Swapping side chains on a minibinder for a bacterial mRNA interferase

The target is a bacterial mRNA interferase: MERGEIWLVSLDPTAGHEQQGTRPVLIVTPAAFNRVTRLPVVVPVTSGGNFARTAGFAVSLDGAGIRTTGVVRCDQPRTIDMKARGGKRLERVPEAIMDDVLGRLATILT

The starting minibinder is: EAELAEIEEVREWIKRQIRRLRRKRRRAKRKAGPSEEDREFFRSAQRFLAILEEAEEVVERMAREARGARRERR

Predicted complex (target, then binder):
Amino acid sequence: MERGEIWLVSLDPTAGHEQQGTRPVLIVTPAAFNRVTRLPVVVPVTSGGNFARTAGFAVSLDGAGIRTTGVVRCDQPRTIDMKARGGKRLERVPEAIMDDVLGRLATILT
Amino acid sequence: EAELAEIEEVREWIKRQIRRLRRKRRRAKRKAGPSEEDREFFRSAQRFLAILEEAEEVVERMAREARGARRERR
């Protein structure tokens, strides 16, 4: 698992009002972190909508030349046990997209 | 091994990120009349900080255990 990879993973919570379903996530932590901890930090990719208004935390994948579409939600980091959740690697974002994501998190994950 | 060196590299990376997040959280808190975006940034920074602090504890234990195993092999 490397920074910049998009994985498809089930985020099904067992409780109430949380979002269910399988959705793309973007890995934002370095490979060494992911290898040592086995719990990469990811940010979810969602459909557009309400969060487009918070442009400082949203990076669109539309028009990036990749199969995954939607908006990277940089304000919603979480750890994922990718193996336990049966995650599947989909693709890697272009370097320009990853730079944009890291730019919004600039001092957090460099 | 390389495992100990990599564990220590990750530990130091985590510590740097925690220090950065704490500094940024402090700066954001000082802004007068925070916007919705400022509040969301503060919450995001808190989420990242909690994640990294938990990871720091785990990686520190891993490093301690790896050092102990090395000494026992003498």

All structures and outcomes here come from computation, and none has been measured in an experiment.

What happens when the starting design, our first reference, takes the swaps I7L and Q17Y? In the binder's first helix, Ile7 grazes the target's Val36, and Gln17 grazes its Leu109 and Thr110.

Result: The mutant ranks far lower and has no reliable predicted pose. A bulky tyrosine may fit poorly against the end of the target chain, but either swap could be responsible.

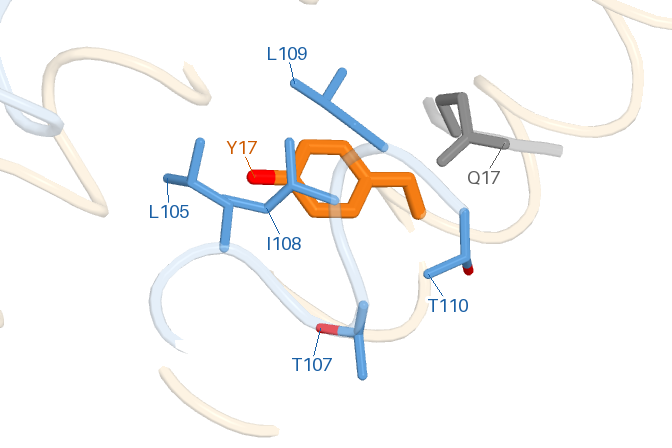
Q17Y, overlaid on the reference's pose near the target's Leu109 and Thr110, with the old side chain gray, the new one orange and target residues blue. Each close-up shows one of several predicted models, with close polar atoms joined by dashes; the description keeps to bonds found in a majority of the models.

How about E6F, Q17F, E37N and F48I together? Binder Glu6 forms a salt bridge with target Arg35 and rests on Val36. In the second helix, Glu37 skims target Thr54, Ala55 and Phe57, while Phe48 sits against Pro77, Leu105, Ile108 and Leu109.

Result: This also ranks far lower, with no dependable pose. Removing a charge pair, shrinking a central hydrophobic residue and placing a ring at 17 are all plausible causes.

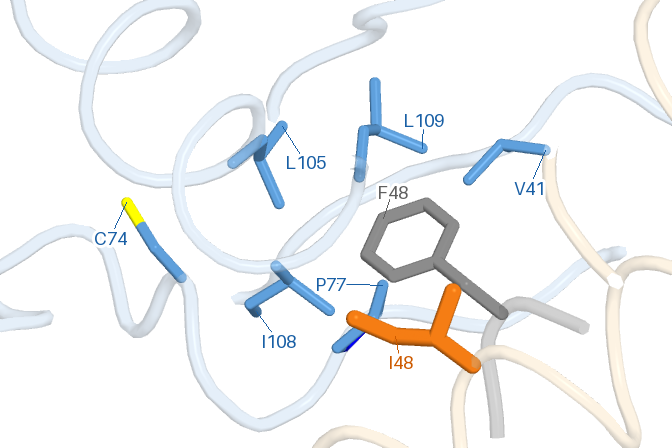
F48I beside the target's Pro77, Leu105, Ile108 and Leu109.

What do R20A, E37V, S44Q and F48E do? Besides binder Glu37 and Phe48, these replace Arg20, which hydrogen-bonds to target Thr110, and Ser44, which lies against target Asp75.

Result: The ranking falls far lower, and the complex cannot be placed with confidence. Burying a glutamate among nonpolar side chains is usually costly, so F48E is a natural suspect, though it is not isolated.

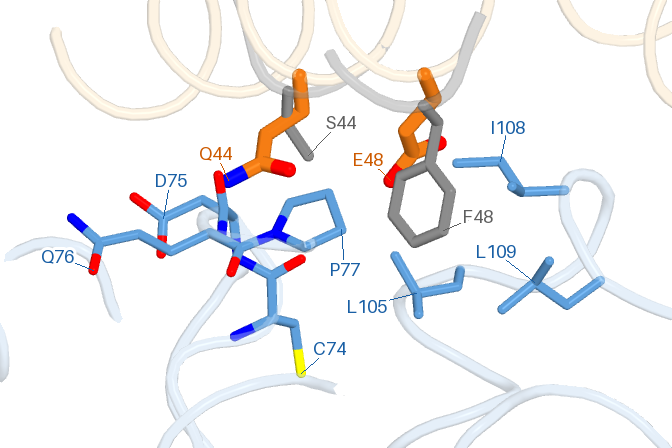
F48E and S44Q, overlaid on the reference's pose near the target's Asp75, Pro77 and Leu105.

What about R47H and I51E in the second helix? Binder Arg47 hydrogen-bonds to the backbone of target Asp75 and leans on Pro77. Binder Ile51 covers target Pro77 and Arg78.

Result: The mutant ranks lower. His47 keeps the proline contact but loses the hydrogen bond, and Glu51 trades its packing for hydrogen bonds to target Thr79. The new polar bonds apparently do not repay what is lost.

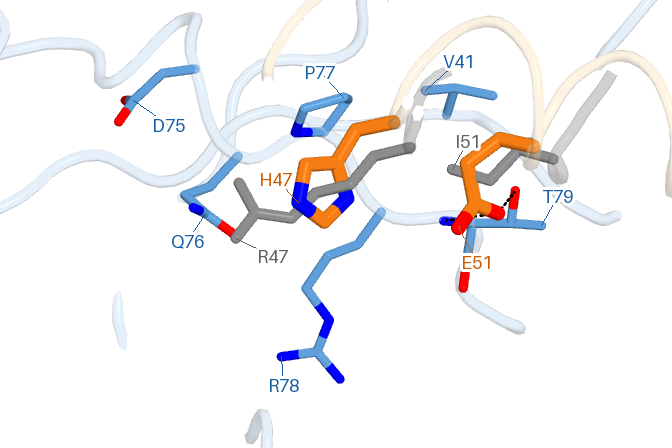
I51E and R47H along the target's Asp75, Pro77, Arg78 and Thr79.

How does I7L fare when paired with F48M? Binder Ile7 only brushes target Val36, whereas Phe48 fills the patch between target Pro77 and Leu109.

Result: It ranks about level, and the reference stays. Leu7 settles onto target Val36, and Met48 meets target Val41, Pro77 and Ile108. A long, flexible hydrophobic chain seems able to stand in for the ring. Since leucine is tolerated here, suspicion for the first mutant shifts toward Q17Y.

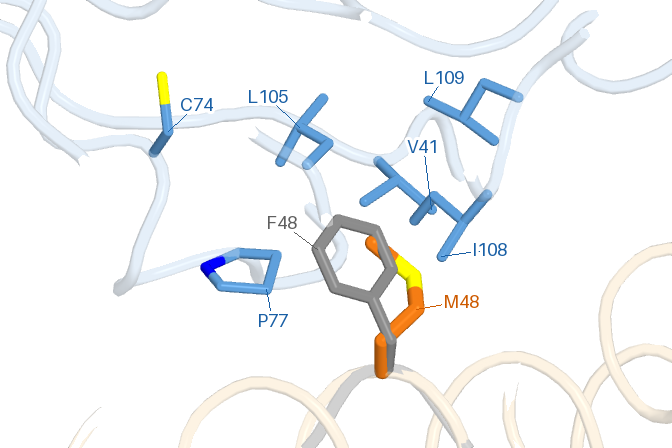
F48M among the target's Val41, Pro77, Leu105 and Ile108.

What does F41Q do alone? Binder Phe41, in the second helix, rests against Phe57 in a target loop.

Result: The mutant ranks higher and becomes the reference. Gln41 still lies against target Phe57, so the contacts do not explain the gain. Perhaps the spot is exposed enough to suit a polar side chain.

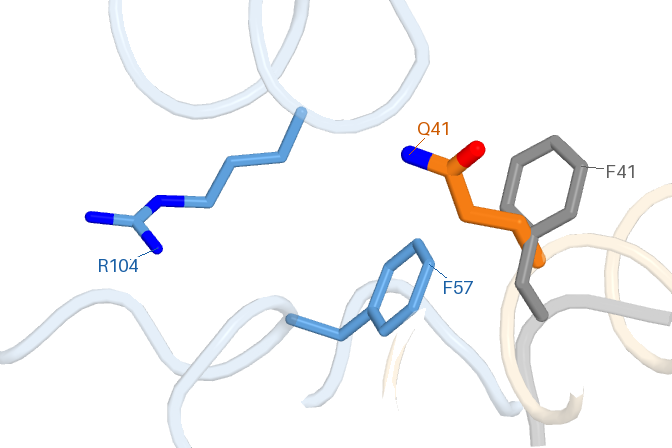
F41Q near the target's Phe57 and Arg104.

What follows from combining Q17M, E37R, Q41M and R47Q? In this reference, binder Gln17 contacts target Leu109, Glu37 grazes Gly56 and Phe57, Gln41 meets Phe57, and Arg47 holds the Asp75 backbone and Pro77.

Result: The combination ranks lower. Met17 loses steady contact, Arg37 and Met41 stay near target Phe57, and Gln47 bonds to the Pro77 backbone instead. Binder Arg20 also lets go of target Thr110, and Leu21 and Phe48 leave Ile108. A looser hold on the target's tail may matter, but no single swap can be blamed.

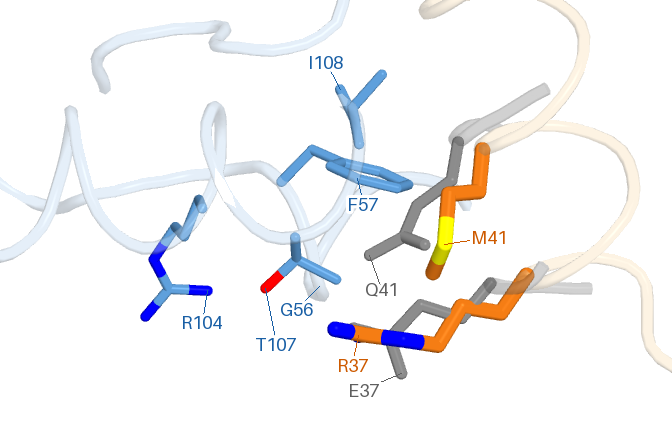
Q41M and E37R near the target's Gly56 and Phe57.

Where do K24L, A28V, E37H and A45F lead? Binder Lys24 skims target Leu105, Thr107 and Ile108, and Glu37 skims Gly56 and Phe57. Neither binder alanine has a steady partner on the target.

Result: This mutant ranks higher, and all four swaps enter the reference. His37 lies firmly against target Gly56 and Phe57, and Phe45 reaches Ala106. Leu24 makes only glancing contact and Val28 nothing lasting. The two new rings plausibly help by covering more surface, though the credit belongs to the group.

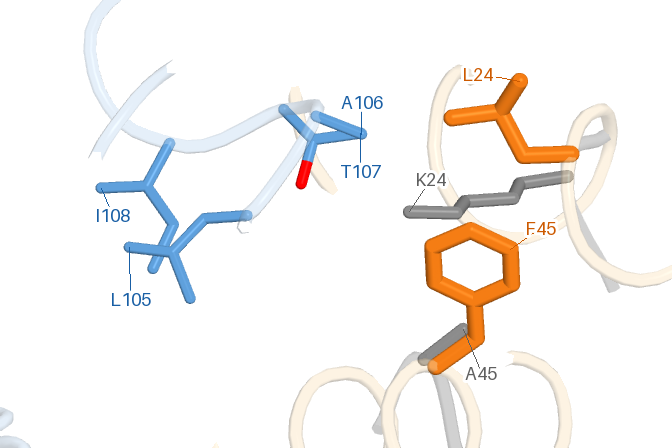
K24L and A45F beside the target's Leu105, Ala106, Thr107 and Ile108.

What is the effect of L21Y? Binder Leu21, in the first helix, currently rests on target Thr107.

Result: The ranking is essentially unchanged, so leucine stays. Tyr21 spreads over target Leu105, Ala106 and Thr107 and hydrogen-bonds to the Leu105 backbone. The extra contact may be offset by the cost of pulling a hydroxyl out of water.

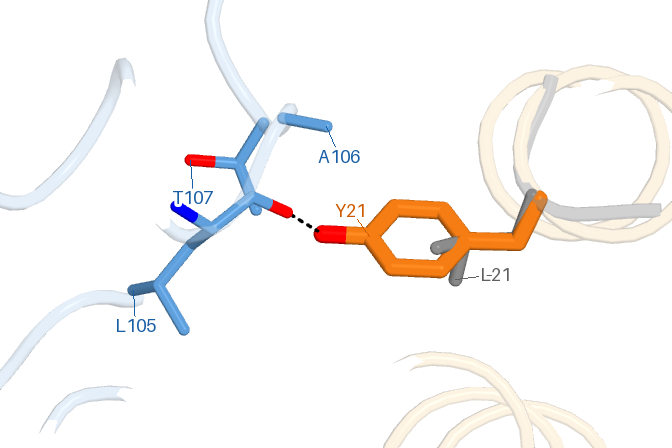
L21Y against the target's Leu105, Ala106 and Thr107.

How does F48M behave by itself? Binder Phe48 now touches target Pro77, Leu105 and Ile108.

Result: It ranks about the same and is not kept. Met48 holds on to target Pro77 and gains Val41 in place of the other partners. This suggests that the site wants hydrophobic bulk without strictly requiring an aromatic ring.

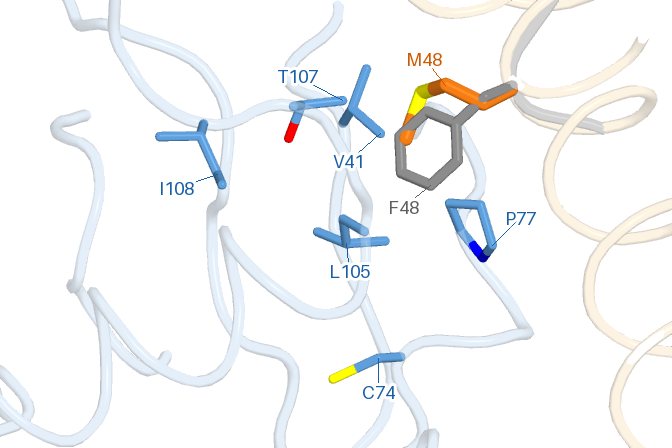
F48M near the target's Val41, Pro77, Leu105 and Ile108.

What about M62W? Binder Met62, far along the second helix, lies against Val36 on a target helix.

Result: The mutant ranks lower, even though Trp62 touches both target Val36 and Thr37. The contacts offer no clear reason, but a large, rigid ring may fit this edge less comfortably than methionine.

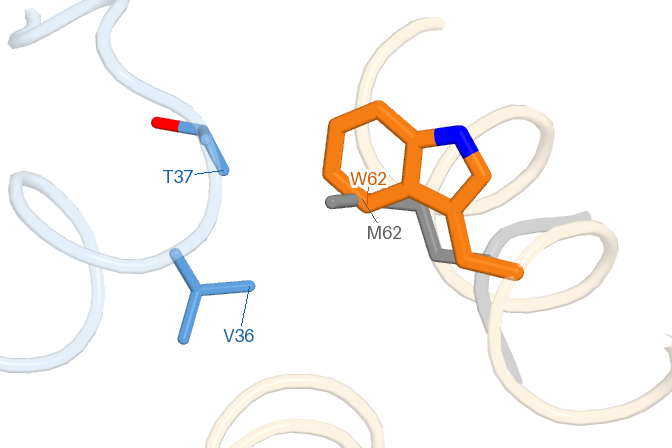
M62W next to the target's Val36 and Thr37.

What comes of E6D with A55V? Binder Glu6 pairs with target Arg35 and touches Ala32 and Val36, while binder Ala55 sits on target Phe33.

Result: The pair ranks level with the reference and is left behind. The shorter Asp6 keeps the salt bridge but gives up the packing, and Val55 adds target Thr37. A small loss and a small gain may cancel, or both may matter little.

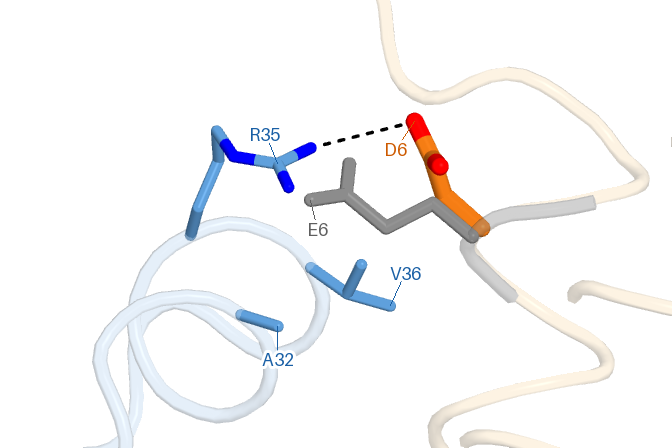
E6D near the target's Ala32, Arg35 and Val36.

How does the design respond to W13R? Binder Trp13, in the first helix, spans target Pro30, Phe33 and Ile108.

Result: It ranks far lower, and no trustworthy pose emerges. As the only swap, W13R is responsible. The broad tryptophan ring probably anchors the helix on a nonpolar surface that a narrow, charged arginine cannot cover well.

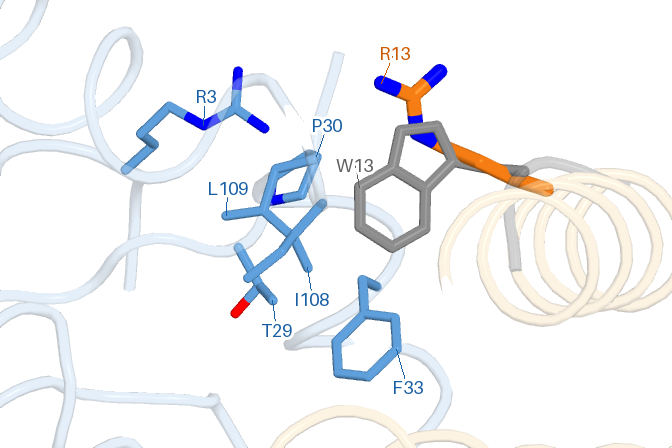
W13R beside the target's Pro30, Phe33, Ile108 and Leu109.

What do S44M and R74S bring? Binder Ser44 touches target Asp75, and Arg74, at the binder's very end, has no lasting target contact.

Result: The mutant ranks higher and takes over as the reference. Met44 stretches across target Phe57, Asp75 and Leu105, and binder Glu36 gains contact with target Arg53. Ser74 remains unengaged, so methionine filling space that serine left open is the likelier explanation, though the swaps are not separated.

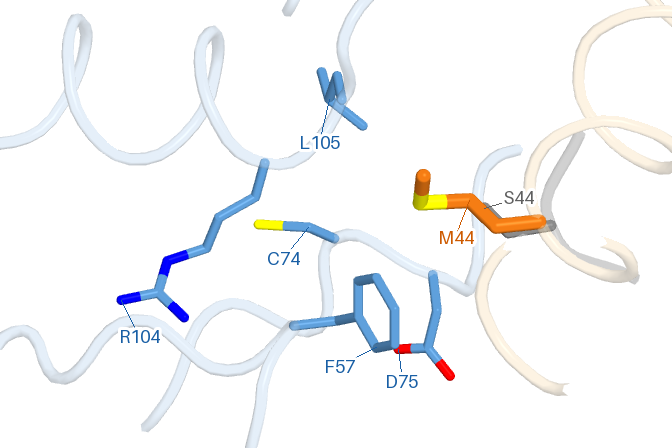
S44M among the target's Phe57, Asp75 and Leu105.

What happens with E12R and R20L in the first helix? Binder Glu12 has no steady target partner, and Arg20 now hydrogen-bonds to the backbone of target Ala106.

Result: This ranks higher, and both swaps carry forward. Leu20 lies against target Ile108, and binder Gln17 gains contact with Leu109. Nonpolar packing may be worth more here than the old hydrogen bond. Arg12 stays off the target, but could contribute through the binder's charge or helix stability.

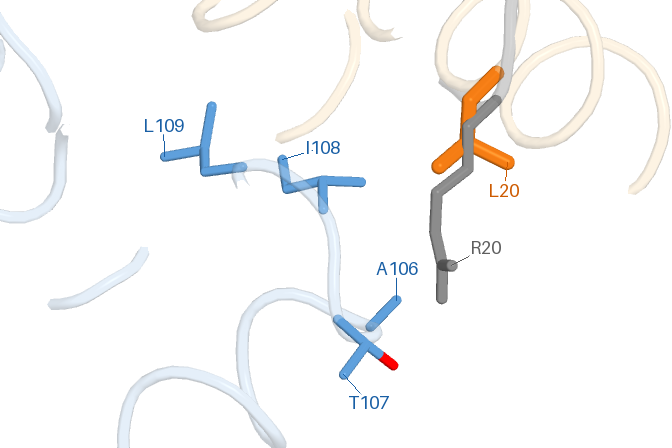
R20L near the target's Ala106, Ile108 and Leu109.

What does I51H change? Binder Ile51 nestles against target Val41, Pro77 and Arg78.

Result: The mutant ranks lower. His51 keeps target Arg78 and hydrogen-bonds to Thr79, but leaves Val41 and Pro77, while binder Trp13 and Gln17 lose Leu109. Glutamate at 51 also reached Thr79 in a lower-ranking mutant, so this position seems to prefer nonpolar packing to polar bonds.

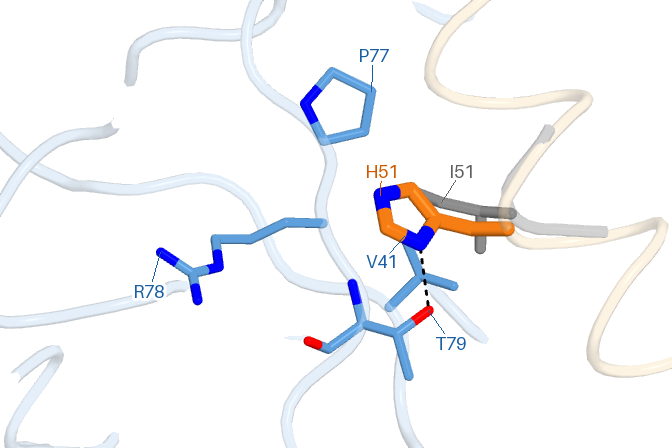
I51H beside the target's Val41, Pro77, Arg78 and Thr79.

How do Q17K and E36F play out? Binder Gln17 rests on target Leu109 and hydrogen-bonds to the backbone of Leu109 and Thr110. Binder Glu36 lies against target Arg53.

Result: They rank lower. Lys17 touches target Ile108 and Leu109 and keeps the Thr110 bond, but drops the Leu109 bond. Phe36 merely brushes target Thr54, and binder Glu40 loses its salt bridge with Arg53. Either disrupted set of polar contacts could account for the decline.

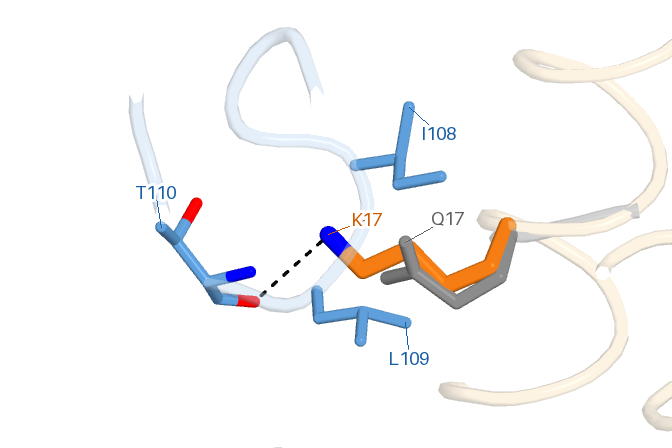
Q17K near the target's Ile108, Leu109 and Thr110.

What is the effect of F45N? Binder Phe45, in the second helix, covers target Ala106.

Result: The mutant ranks far lower, leaving the reference in place. Asn45 only grazes target Leu105. Elsewhere, binder Gln17 loses its bond to target Thr110, Leu21 leaves Ile108, and Arg47 loses a salt bridge with Asp75. The ring probably supports the surrounding interface, and asparagine's weak helix-forming tendency may add to the cost.

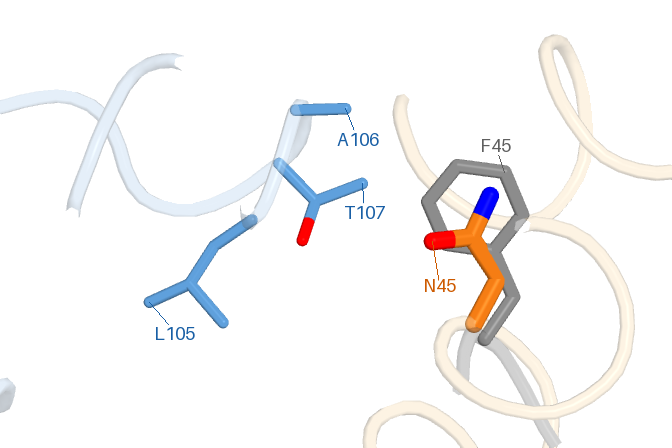
F45N beside the target's Leu105, Ala106 and Thr107.

The best design overall carries E12R, R20L, K24L, A28V, E37H, F41Q, S44M, A45F and R74S. It ranks far higher than the start and has a confidently predicted interface.

Its sequence is: EAELAEIEEVRRWIKRQIRLLRRLRRRVKRKAGPSEHDREQFRMFQRFLAILEEAEEVVERMAREARGARRERS

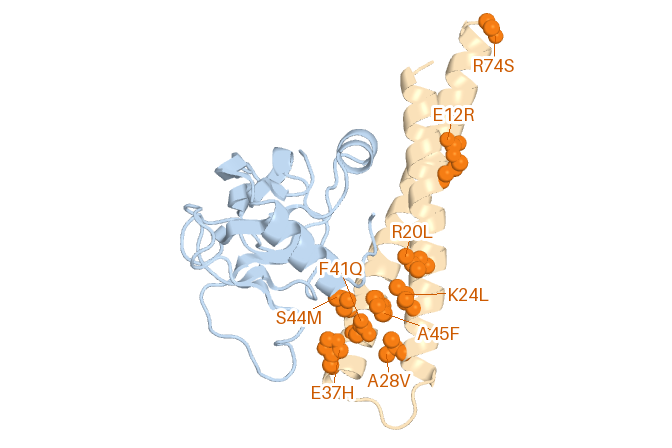
The whole final complex, with the target pale blue, the binder pale orange and side chains that differ from the start as orange spheres.

For this target, the predictions favor two helices presenting a largely nonpolar face. The best-supported binder positions are Trp13 over target Pro30 and Phe33, Phe45 on Ala106, and Ile51 against Val41, Pro77 and Arg78. Binder position 48 suits phenylalanine or methionine near target Pro77. Met44, Leu20 and His37 extend the covered surface, though each arrives alongside other swaps. Binder Val10, Ile14, Leu52 and Ala55 surround target Phe33, and Met62 suits Val36.

The favored polar residues are specific. Binder Gln17 bonds to the backbone of the target's tail, Arg47 engages target Asp75, and an acid at 6 pairs with Arg35, as Glu40 does with Arg53. Every mutant replacing Gln17 or Arg47 ranks lower, always with other swaps present. At binder position 41, glutamine is preferred to phenylalanine.

The predictions argue against charged or polar replacements at binder positions 13, 45 and 51, against tryptophan at 62 and, less certainly, against isoleucine or glutamate at 48. They also caution against choosing a side chain just because it touches more of the target or adds a hydrogen bond.